# Designing a binder around an exposed tryptophan: a round-by-round walkthrough

The residue to look at first is a tryptophan in a loop of the target, an N-acetyltransferase domain-containing protein. It is a broad aromatic surface that a binder can cover from several directions. Everything below about structure or outcome is a model's prediction; none of it is an experimental result.

Target sequence: MEYMIDDRELNASIFIDFVNKVWQGNYDLDKTQIALSKTINLTAYDNDKLIGCLRILSDGYYFGTITELLVLPQYQKQGVGSKLLQLAKDNTPTMLYFGSQPTVEQFYEKNGCQKSLQSYIIKKER

Starting binder: SNYTVAEVEQSKGMTVDMGEEEYLASIALYKEMLAETTDPEDREFLQEAIANTERQLRTWREAHQ

This is the structural model for those sequences.
Amino acid sequence: MEYMIDDRELNASIFIDFVNKVWQGNYDLDKTQIALSKTINLTAYDNDKLIGCLRILSDGYYFGTITELLVLPQYQKQGVGSKLLQLAKDNTPTMLYFGSQPTVEQFYEKNGCQKSLQSYIIKKER
Amino acid sequence: SNYTVAEVEQSKGMTVDMGEEEYLASIALYKEMLAETTDPEDREFLQEAIANTERQLRTWREAHQ
């Protein structure tokens, strides 16, 4: 298992193929490329296969968040998520504020994350 | 349920530490929400979330047999 910090070889085509294996959708190639350019992209590879990704969106000073933390189903429960989260903690320029999927909140607590304030969302039409 | 559809939709980007128990719990949650949801757009999201999570569970089971 190989881990990359600020992966410069991750491109939109590779990321879209990866994310479709977790959450199948119709992802725009050009918009994805732009989004990847705005984040610090931490990646996990099994040989040449992208199997996990954590994306940090940060202004470098005031605020940062984890926009995504995804692991392929076949690689779940193998320490990939914990390793990516540790790498994010060690390499983030700011604190990171982020939410959890409902069924896995204990994962973040076990990995040293603290509960934060309740958040709100301004919805955009899908 | 304790969650809104908007909260669930935003949380799908945080799919980590999932095993059989967690996948099943998520499917059960989405089905419970779907039974209480009337908005067509929210219903479509929940149906897609169930389908995606069921597919992830099948892949997980095949890999961990």
């Amino acid at each position: 298992m190989e881990y990359m910090i600020d992966d410069r070889e991750l491109n939109a085509s590779i990321f879209i193929d990866f994310v479709n294996k977790v959450w199948q959708g119709n992802y725009d190639l050009d918009k994805t490329q732009i989004a990847l350019s705005k984040t610090i992209n931490l990646t996990a590879y099994d040989n040449d296969k992208l199997i996990g990704c954590l994306r940090i969106l940060s202004d470098g000073y005031y605020f940062g968040t984890i926009t995504e933390l995804l692991v392929l189903p076949q690689y779940q429960k193998q320490g990939v998520g914990s390793k990516l989260l540790q790498l994010a903690k060690d390499n983030t320029p700011t604190m990171l504020y982020f939410g959890s999927q409902p069924t896995v909140e204990q994962f973040y607590e076990k990995n040293g994350c603290q509960k934060s304030l309740q958040s709100y969302i301004i919805k955009k039409e899908r | 349920s304790n969650y809104t559809v908007a909260e669930v939709e935003q949380s799908k980007g945080m799919t980590v530490d999932m095993g059989e128990e967690e996948y099943l719990a998520s499917i059960a949650l989405y089905k419970e929400m779907l039974a209480e949801t009337t908005d067509p757009e929210d219903r479509e999201f929940l149906q897609e979330a169930i389908a995606n999570t069921e597919r992830q569970l099948r892949t997980w089971r095949e890999a961990h047999q």

The tryptophan is the target's W23. Nearby are a strand (I66 to V71), a loop (F98 to V104) and two basic spots, K77 and R126. The binder is a 65-residue minibinder with three helices. In the starting model, its G13 and T15 pair backbone-to-backbone with the target's strand, M14 sits among I66, L69, F98 and Y108, and helix 3 runs past W23, V22 and P73. Each round below tests substitutions on the running best, which at first is this design.

## Round 1: M18S/A25Y

The M18S/A25Y change is predicted to hurt. M18, in the loop after helix 1, holds Q76 with a backbone hydrogen bond and covers it with its side chain. Serine keeps only the hydrogen bond, probably because it is too small to cover much. On helix 2, Y25 still rests on T103, as A25 did. The two effects can't be separated, and the running best stays.

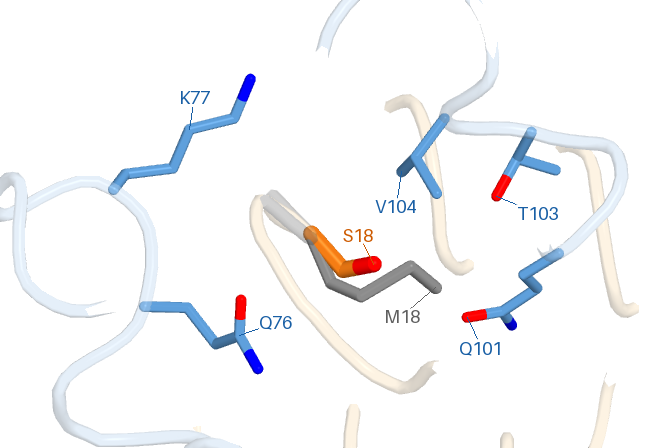
Close-up of M18S near target residues Q76, K77, Q101, T103 and V104, with the old side chain in gray, the new one in orange and the target in blue. In every panel, a dashed line is a polar contact in that particular model; only those that persist from model to model count as bonds in the text.

## Round 2: V16S/N52H

When introduced into this binder, V16S/N52H is predicted to impair binding to the target. V16, in the same loop, touches L69, G81 and F107; S16 reaches only L69, plausibly because it is smaller and more polar. On helix 3, N52 loses its hydrogen bond to the backbone of Q24, though H52 still lies against W23. The running best is unchanged.

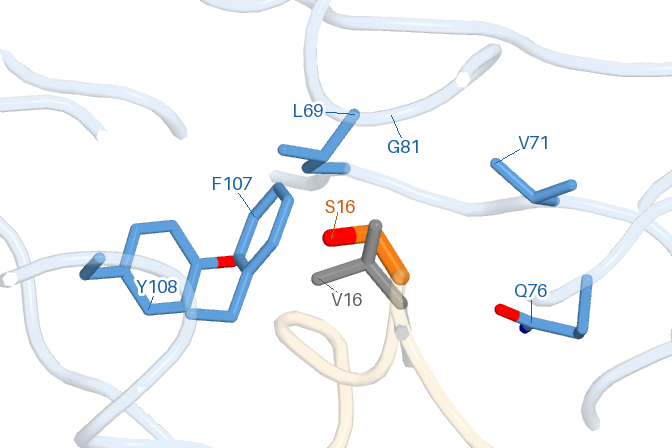
Close-up of V16S with target residues L69, V71, Q76, G81, F107 and Y108.

## Round 3: M18D/F45I

For the M18D/F45I variant, the interface with the target is predicted to bind worse. D18 keeps the backbone hydrogen bond to Q76 but not the side-chain contact, perhaps because a charged group is a poor stand-in for a greasy one. On helix 3, F45 only grazes R126 and I45 has no lasting contact. Salt bridges from the binder's E9 and D42 to R126 also vanish. The design is not carried forward.

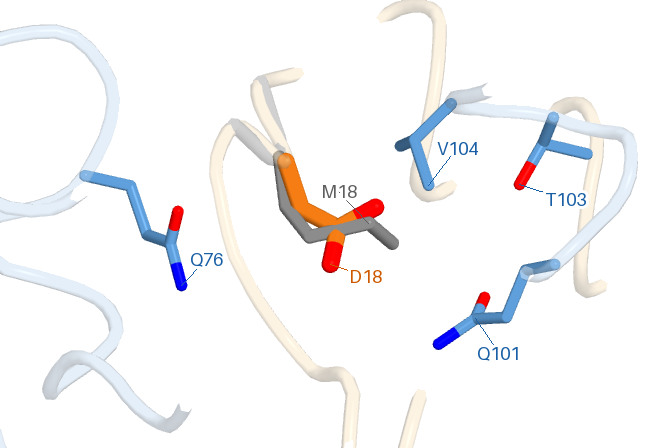
Close-up of M18D with target residues Q76, Q101, T103 and V104.

## Round 4: G13F/M14S/T15A

G13F/M14S/T15A in the binder, when compared with the running best, is predicted to produce equivalent binding. F13, at the end of helix 1, adds contact with E68. S14 gives up M14's broad hydrophobic contact for hydrogen bonds to Y108 and, through its backbone, Q101. A15 keeps the strand pairing but loses T15's contacts with V22 and W23. Gains and losses may simply offset each other. The running best stays.

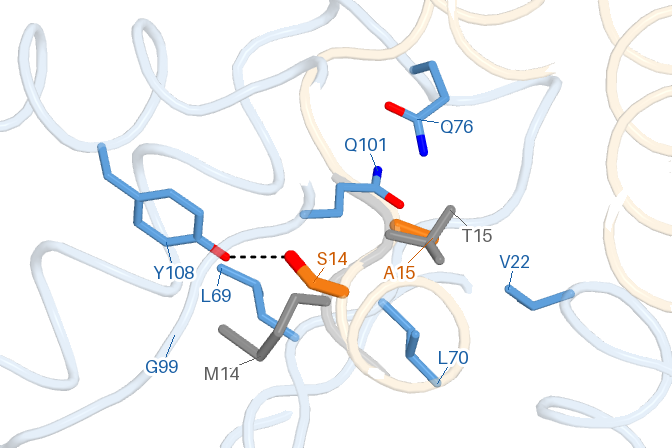
Close-up of T15A and M14S with target residues V22, L69, L70, Q76, G99, Q101 and Y108.

## Round 5: S11E/E22S/A49R

The S11E/E22S/A49R variant, set against the running best, is predicted to be a weaker binder of the target. E22, on helix 2, forms a salt bridge with K77 that an uncharged serine cannot make, which is a likely part of the loss. E11 touches S100 as well as Q101, and R49 stays against W23 as A49 did, so neither shows an obvious fault. The running best holds.

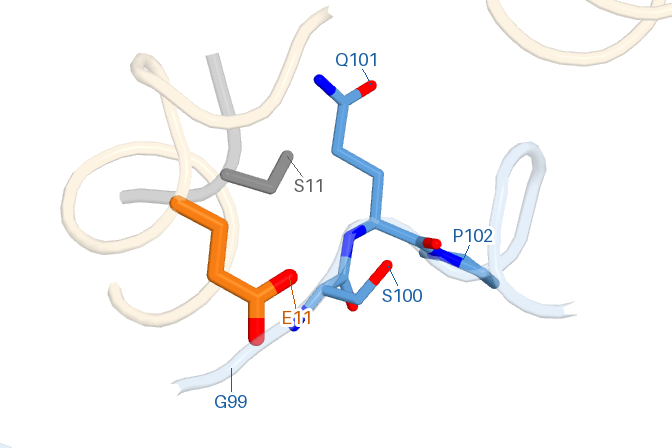
Close-up of S11E with target residues G99, S100, Q101 and P102.

## Round 6: M18T/D42Y/Q56M

The M18T/D42Y/Q56M variant binds the target much worse, probably. In the running best, M18 covers Q76, D42 forms a salt bridge with R126, and Q56 hydrogen-bonds to the backbone of V22 while touching P73. The model can't place the variant reliably, so there are no new contacts to explain the drop. It is set aside.

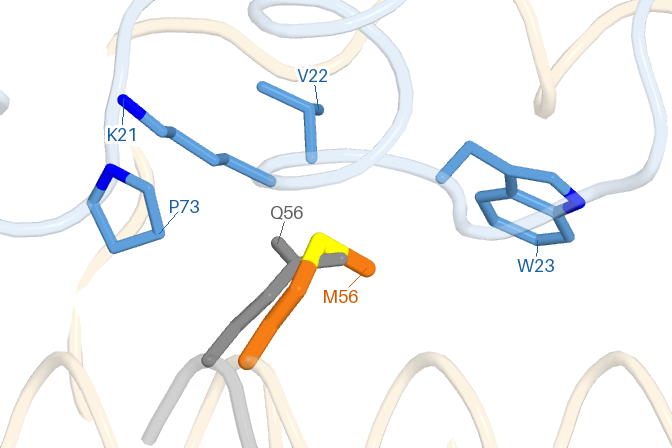
Close-up of Q56M with target residues K21, V22, W23 and P73.

## Round 7: K12R/M14F

The K12R/M14F change is predicted to help. R12, on helix 1, keeps both of K12's contacts with W23. F14 meets I66, T67, E68, F98 and G99, giving up L69 and Y108. A flat aromatic ring may suit this mostly hydrophobic patch better than a flexible methionine, though K12R shares the credit. This becomes the running best.

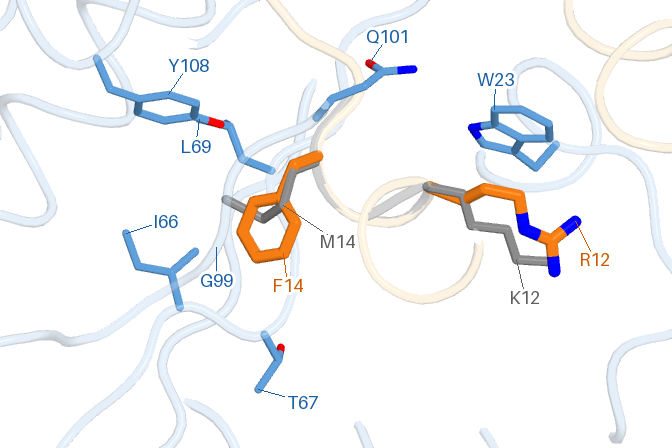
Close-up of M14F and K12R with target residues W23, I66, T67, L69, G99, Q101 and Y108.

## Round 8: G13F/T15N/R55M

When introduced into this binder, G13F/T15N/R55M is predicted to improve binding to the target. F13 adds contact with E68. N15 loses T15's hydrogen bond to W23 but gains one from its side chain to Q76 and one from its backbone to Q101, as an amide side chain allows. On helix 3, R55 leaves Q24 and M55 settles against V22. No single substitution can be credited, but all three carry forward in the new running best.

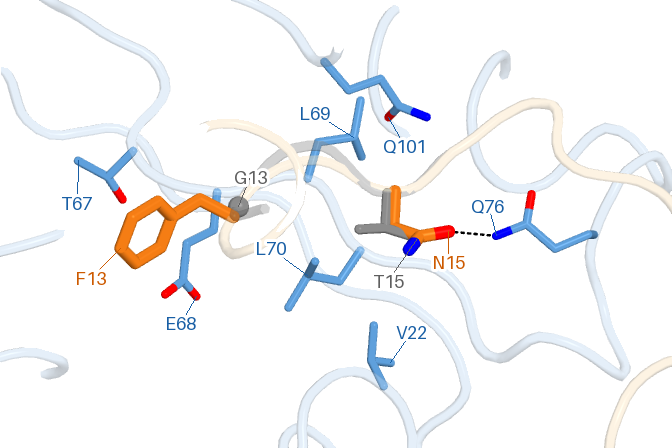
Close-up of T15N and G13F with target residues V22, T67, E68, L69, L70, Q76 and Q101.

## Round 9: S11M/F14M/F45L

For the S11M/F14M/F45L variant, the interface with the target is predicted to bind far worse. M14 loses T67 and F98, and L45 loses W23, which F45 touches in the running best. Both swaps remove an aromatic ring, a plausible common cause. M11 still reaches Q101. The running best stays.

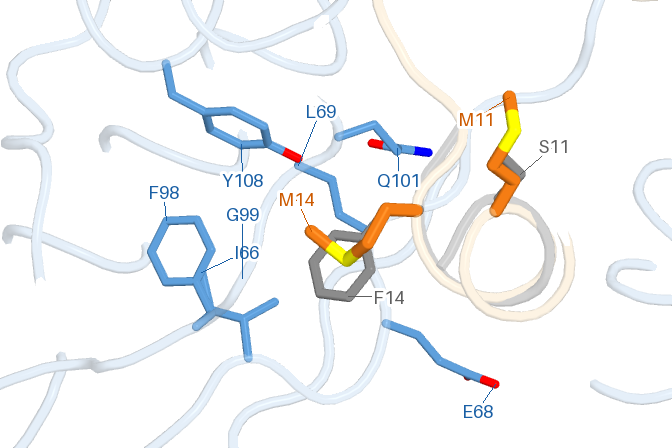
Close-up of F14M and S11M with target residues I66, E68, L69, F98, G99, Q101 and Y108.

## Round 10: Q10F/S11T

Q10F/S11T in the binder, when compared with the running best, is predicted to produce equivalent binding. On helix 1, F10 touches G99 as well as S100, and T11 sits against W23, where S11 makes only glancing contact. These modest additions don't register in the prediction, and the contacts don't say why. The running best is kept.

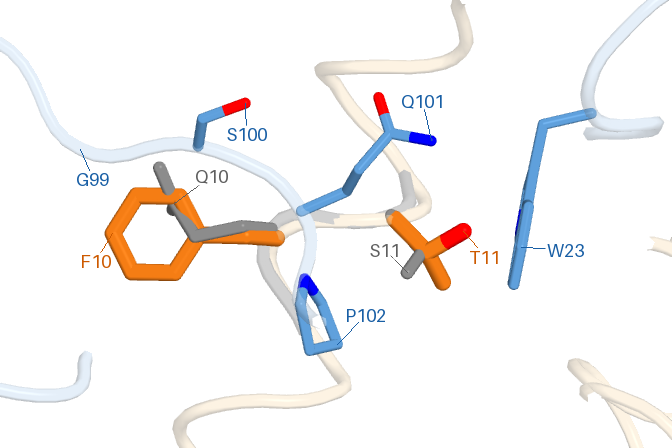
Close-up of Q10F and S11T with target residues W23, G99, S100, Q101 and P102.

## Round 11: F14Y/E22Q

The F14Y/E22Q variant, set against the running best, is predicted to be a far weaker binder of the target. Y14 gains a hydrogen bond to the backbone of I66 but loses T67, L69 and F98; the added polar hydroxyl may fit poorly in a greasy patch. Q22, being neutral, drops the salt bridge with K77, although the binder's D17 picks one up. The variant is dropped.

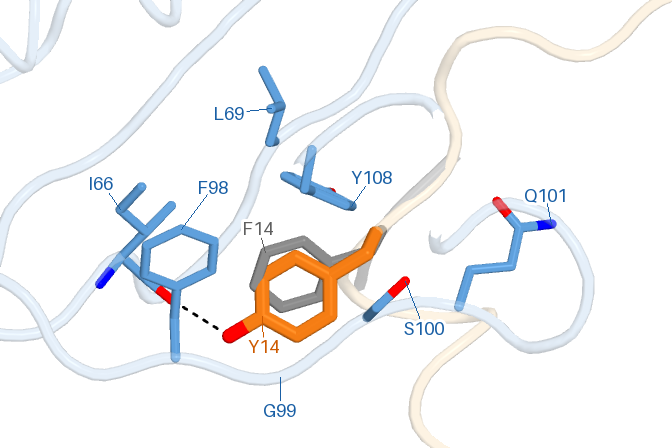
Close-up of F14Y with target residues I66, L69, F98, G99, S100, Q101 and Y108.

## Round 12: F13Q/N15Y/A49K

The F13Q/N15Y/A49K variant binds the target far worse, probably. Q13 stays on E68 and adds a hydrogen bond to the backbone of T67. Y15 keeps the strand pairing but loses the side-chain hydrogen bond to Q76 and the backbone one to Q101, a possible cause. K49 still touches W23. The running best remains.

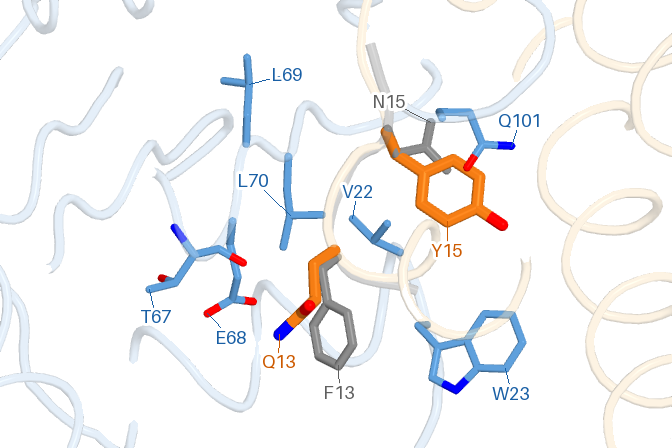
Close-up of N15Y and F13Q with target residues V22, W23, T67, E68, L69, L70 and Q101.

## Round 13: R12V/M55R

The R12V/M55R change is predicted to hurt badly. V12 still touches W23 and no longer sits near the like-charged R126, so its contacts don't account for the loss. R55 merely skims N20, V22, W23 and Q24, where M55 rests firmly on V22; a charged side chain may gain less from that hydrophobic neighbor. The running best stays.

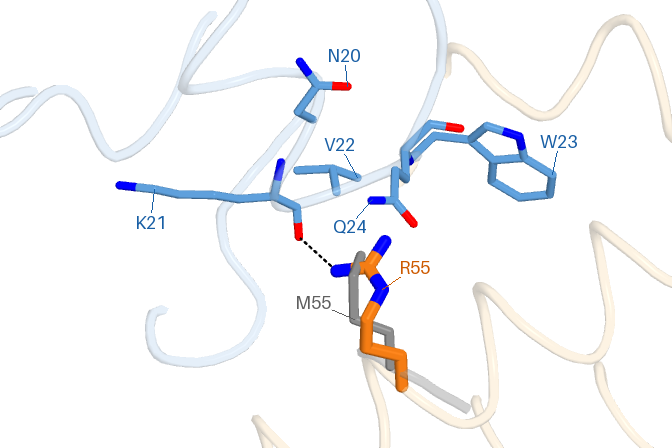
Close-up of M55R with target residues N20, K21, V22, W23 and Q24.

## Round 14: F14V/E48I/Q56Y

When introduced into this binder, F14V/E48I/Q56Y is predicted to impair binding to the target severely. V14 only brushes L69, L70, Q101 and Y108, probably because it is much smaller than phenylalanine. I48, on helix 3, loses E48's hydrogen bond and contact with W23. Y56 keeps Q56's hydrogen bond to the backbone of V22. Nothing carries forward.

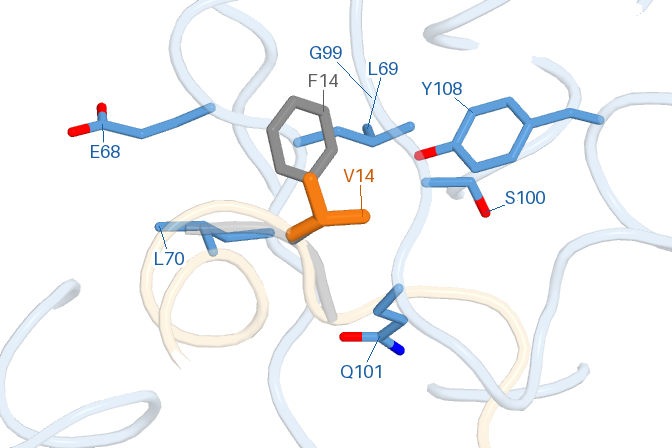
Close-up of F14V with target residues E68, L69, L70, G99, S100, Q101 and Y108.

## Round 15: Q10F/Y23K

For the Q10F/Y23K variant, the interface with the target is predicted to bind better. F10 again touches G99 and S100, as in round 10, where it came with S11T and made no difference. K23, on helix 2, grazes P73 and Q76 just as Y23 does. Elsewhere, D17 gains a salt bridge with K77. The contacts don't settle which substitution matters. This is the new running best.

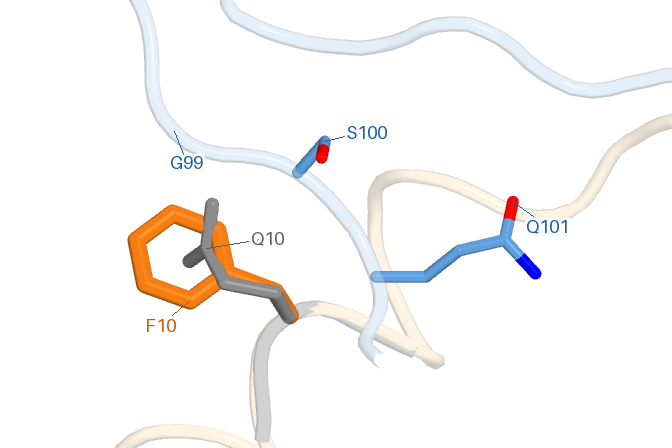
Close-up of Q10F with target residues G99, S100 and Q101.

## Round 16: E7D/E9M/S11T

E7D/E9M/S11T in the binder, when compared with the running best, is predicted to produce equivalent binding. All three lie on helix 1. D7 grazes P102 as E7 does, M9 has only light contact with I121 and K123, and T11 stays on W23. With so little contact altered, a flat result is unsurprising. The running best stays.

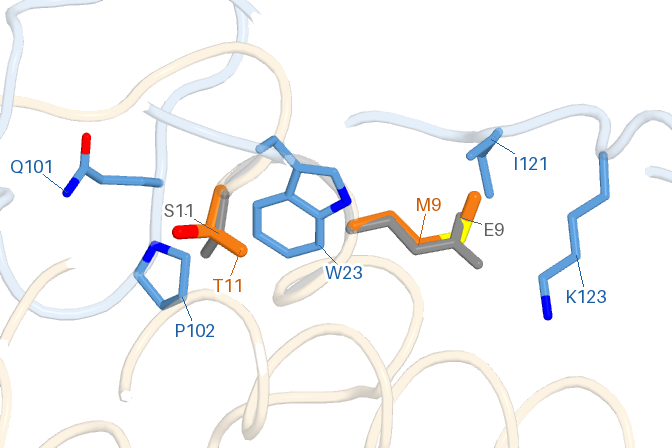
Close-up of S11T and E9M with target residues W23, Q101, P102, I121 and K123.

## Round 17: S11N/N15A

The S11N/N15A variant, set against the running best, is predicted to be a far weaker binder of the target. N11 moves from W23 to Q101. A15 keeps the strand pairing but loses contact with V22 and the hydrogen bond to Q76, since alanine has no polar group to offer. That may be the larger loss, but the pair isn't separated. The running best holds.

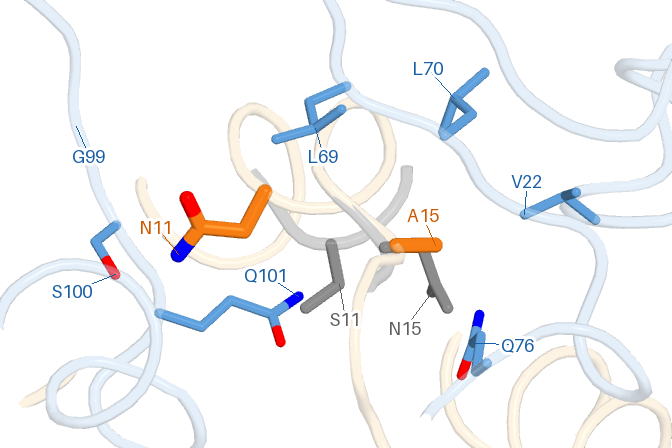
Close-up of N15A and S11N with target residues V22, L69, L70, Q76, G99, S100 and Q101.

## Round 18: E9M/S11T

The E9M/S11T variant binds the target about equally, probably. This is round 16 without E7D, and the result is the same. E9's slight contact with K123 disappears and T11 remains on W23, so the negative charge at position 9 seems to contribute little here. The running best is not replaced.

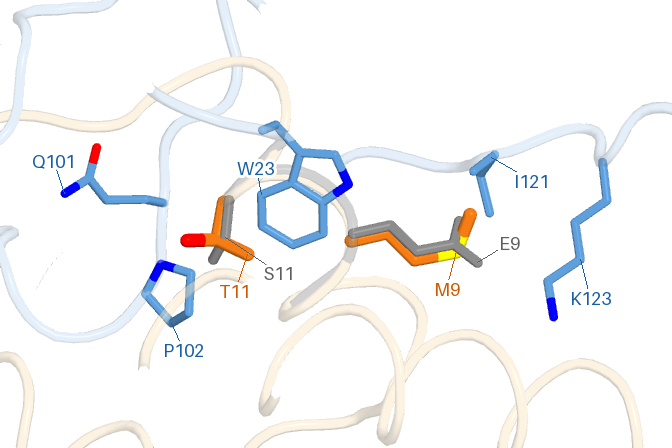
Close-up of S11T and E9M with target residues W23, Q101, P102, I121 and K123.

## The best design

The round 15 design finishes as the overall best, predicted to bind far better than the start. It carries Q10F, K12R, G13F, M14F, T15N, Y23K and R55M.

Final binder: SNYTVAEVEFSRFFNVDMGEEEKLASIALYKEMLAETTDPEDREFLQEAIANTEMQLRTWREAHQ

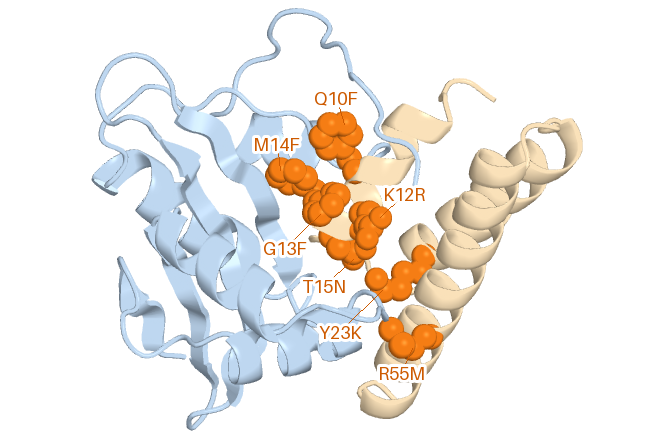
The whole final complex, with the target in pale blue, the binder in pale orange and the side chains that differ from the start as orange spheres.

## What this target wants from a binder

The predictions most consistently favor phenylalanine at binder position 14, against I66, L69 and F98. Methionine, tyrosine and valine there all appear in much weaker variants, though always with other substitutions. Next to it, position 15 favors asparagine, which pairs with the strand and hydrogen-bonds to Q76; alanine and tyrosine lose that side-chain bond. F13 adds contact with E68, but its own share is never isolated.

Around W23, the predictions favor a collar of varied side chains: F45, E48, A49 and N52 on helix 3, with R12 from helix 1. Below it, M55 suits V22 better than arginine appears to, and Q56 holds the backbone of V22. Near K77, a negative charge at position 22 looks worth keeping, since both neutral replacements fall in weaker variants. V16 and M18 also look best left hydrophobic, as every polar swap tried there accompanies a loss.

What to avoid, then, is shrinking or adding polarity to the side chain at 14, removing the amide at 15, or neutralizing 22. Positions 9 and 11 are more forgiving: methionine at 9 and threonine at 11 are predicted to change nothing in the final design. Most of these lessons come from substitutions made together, so they are leads to test one at a time.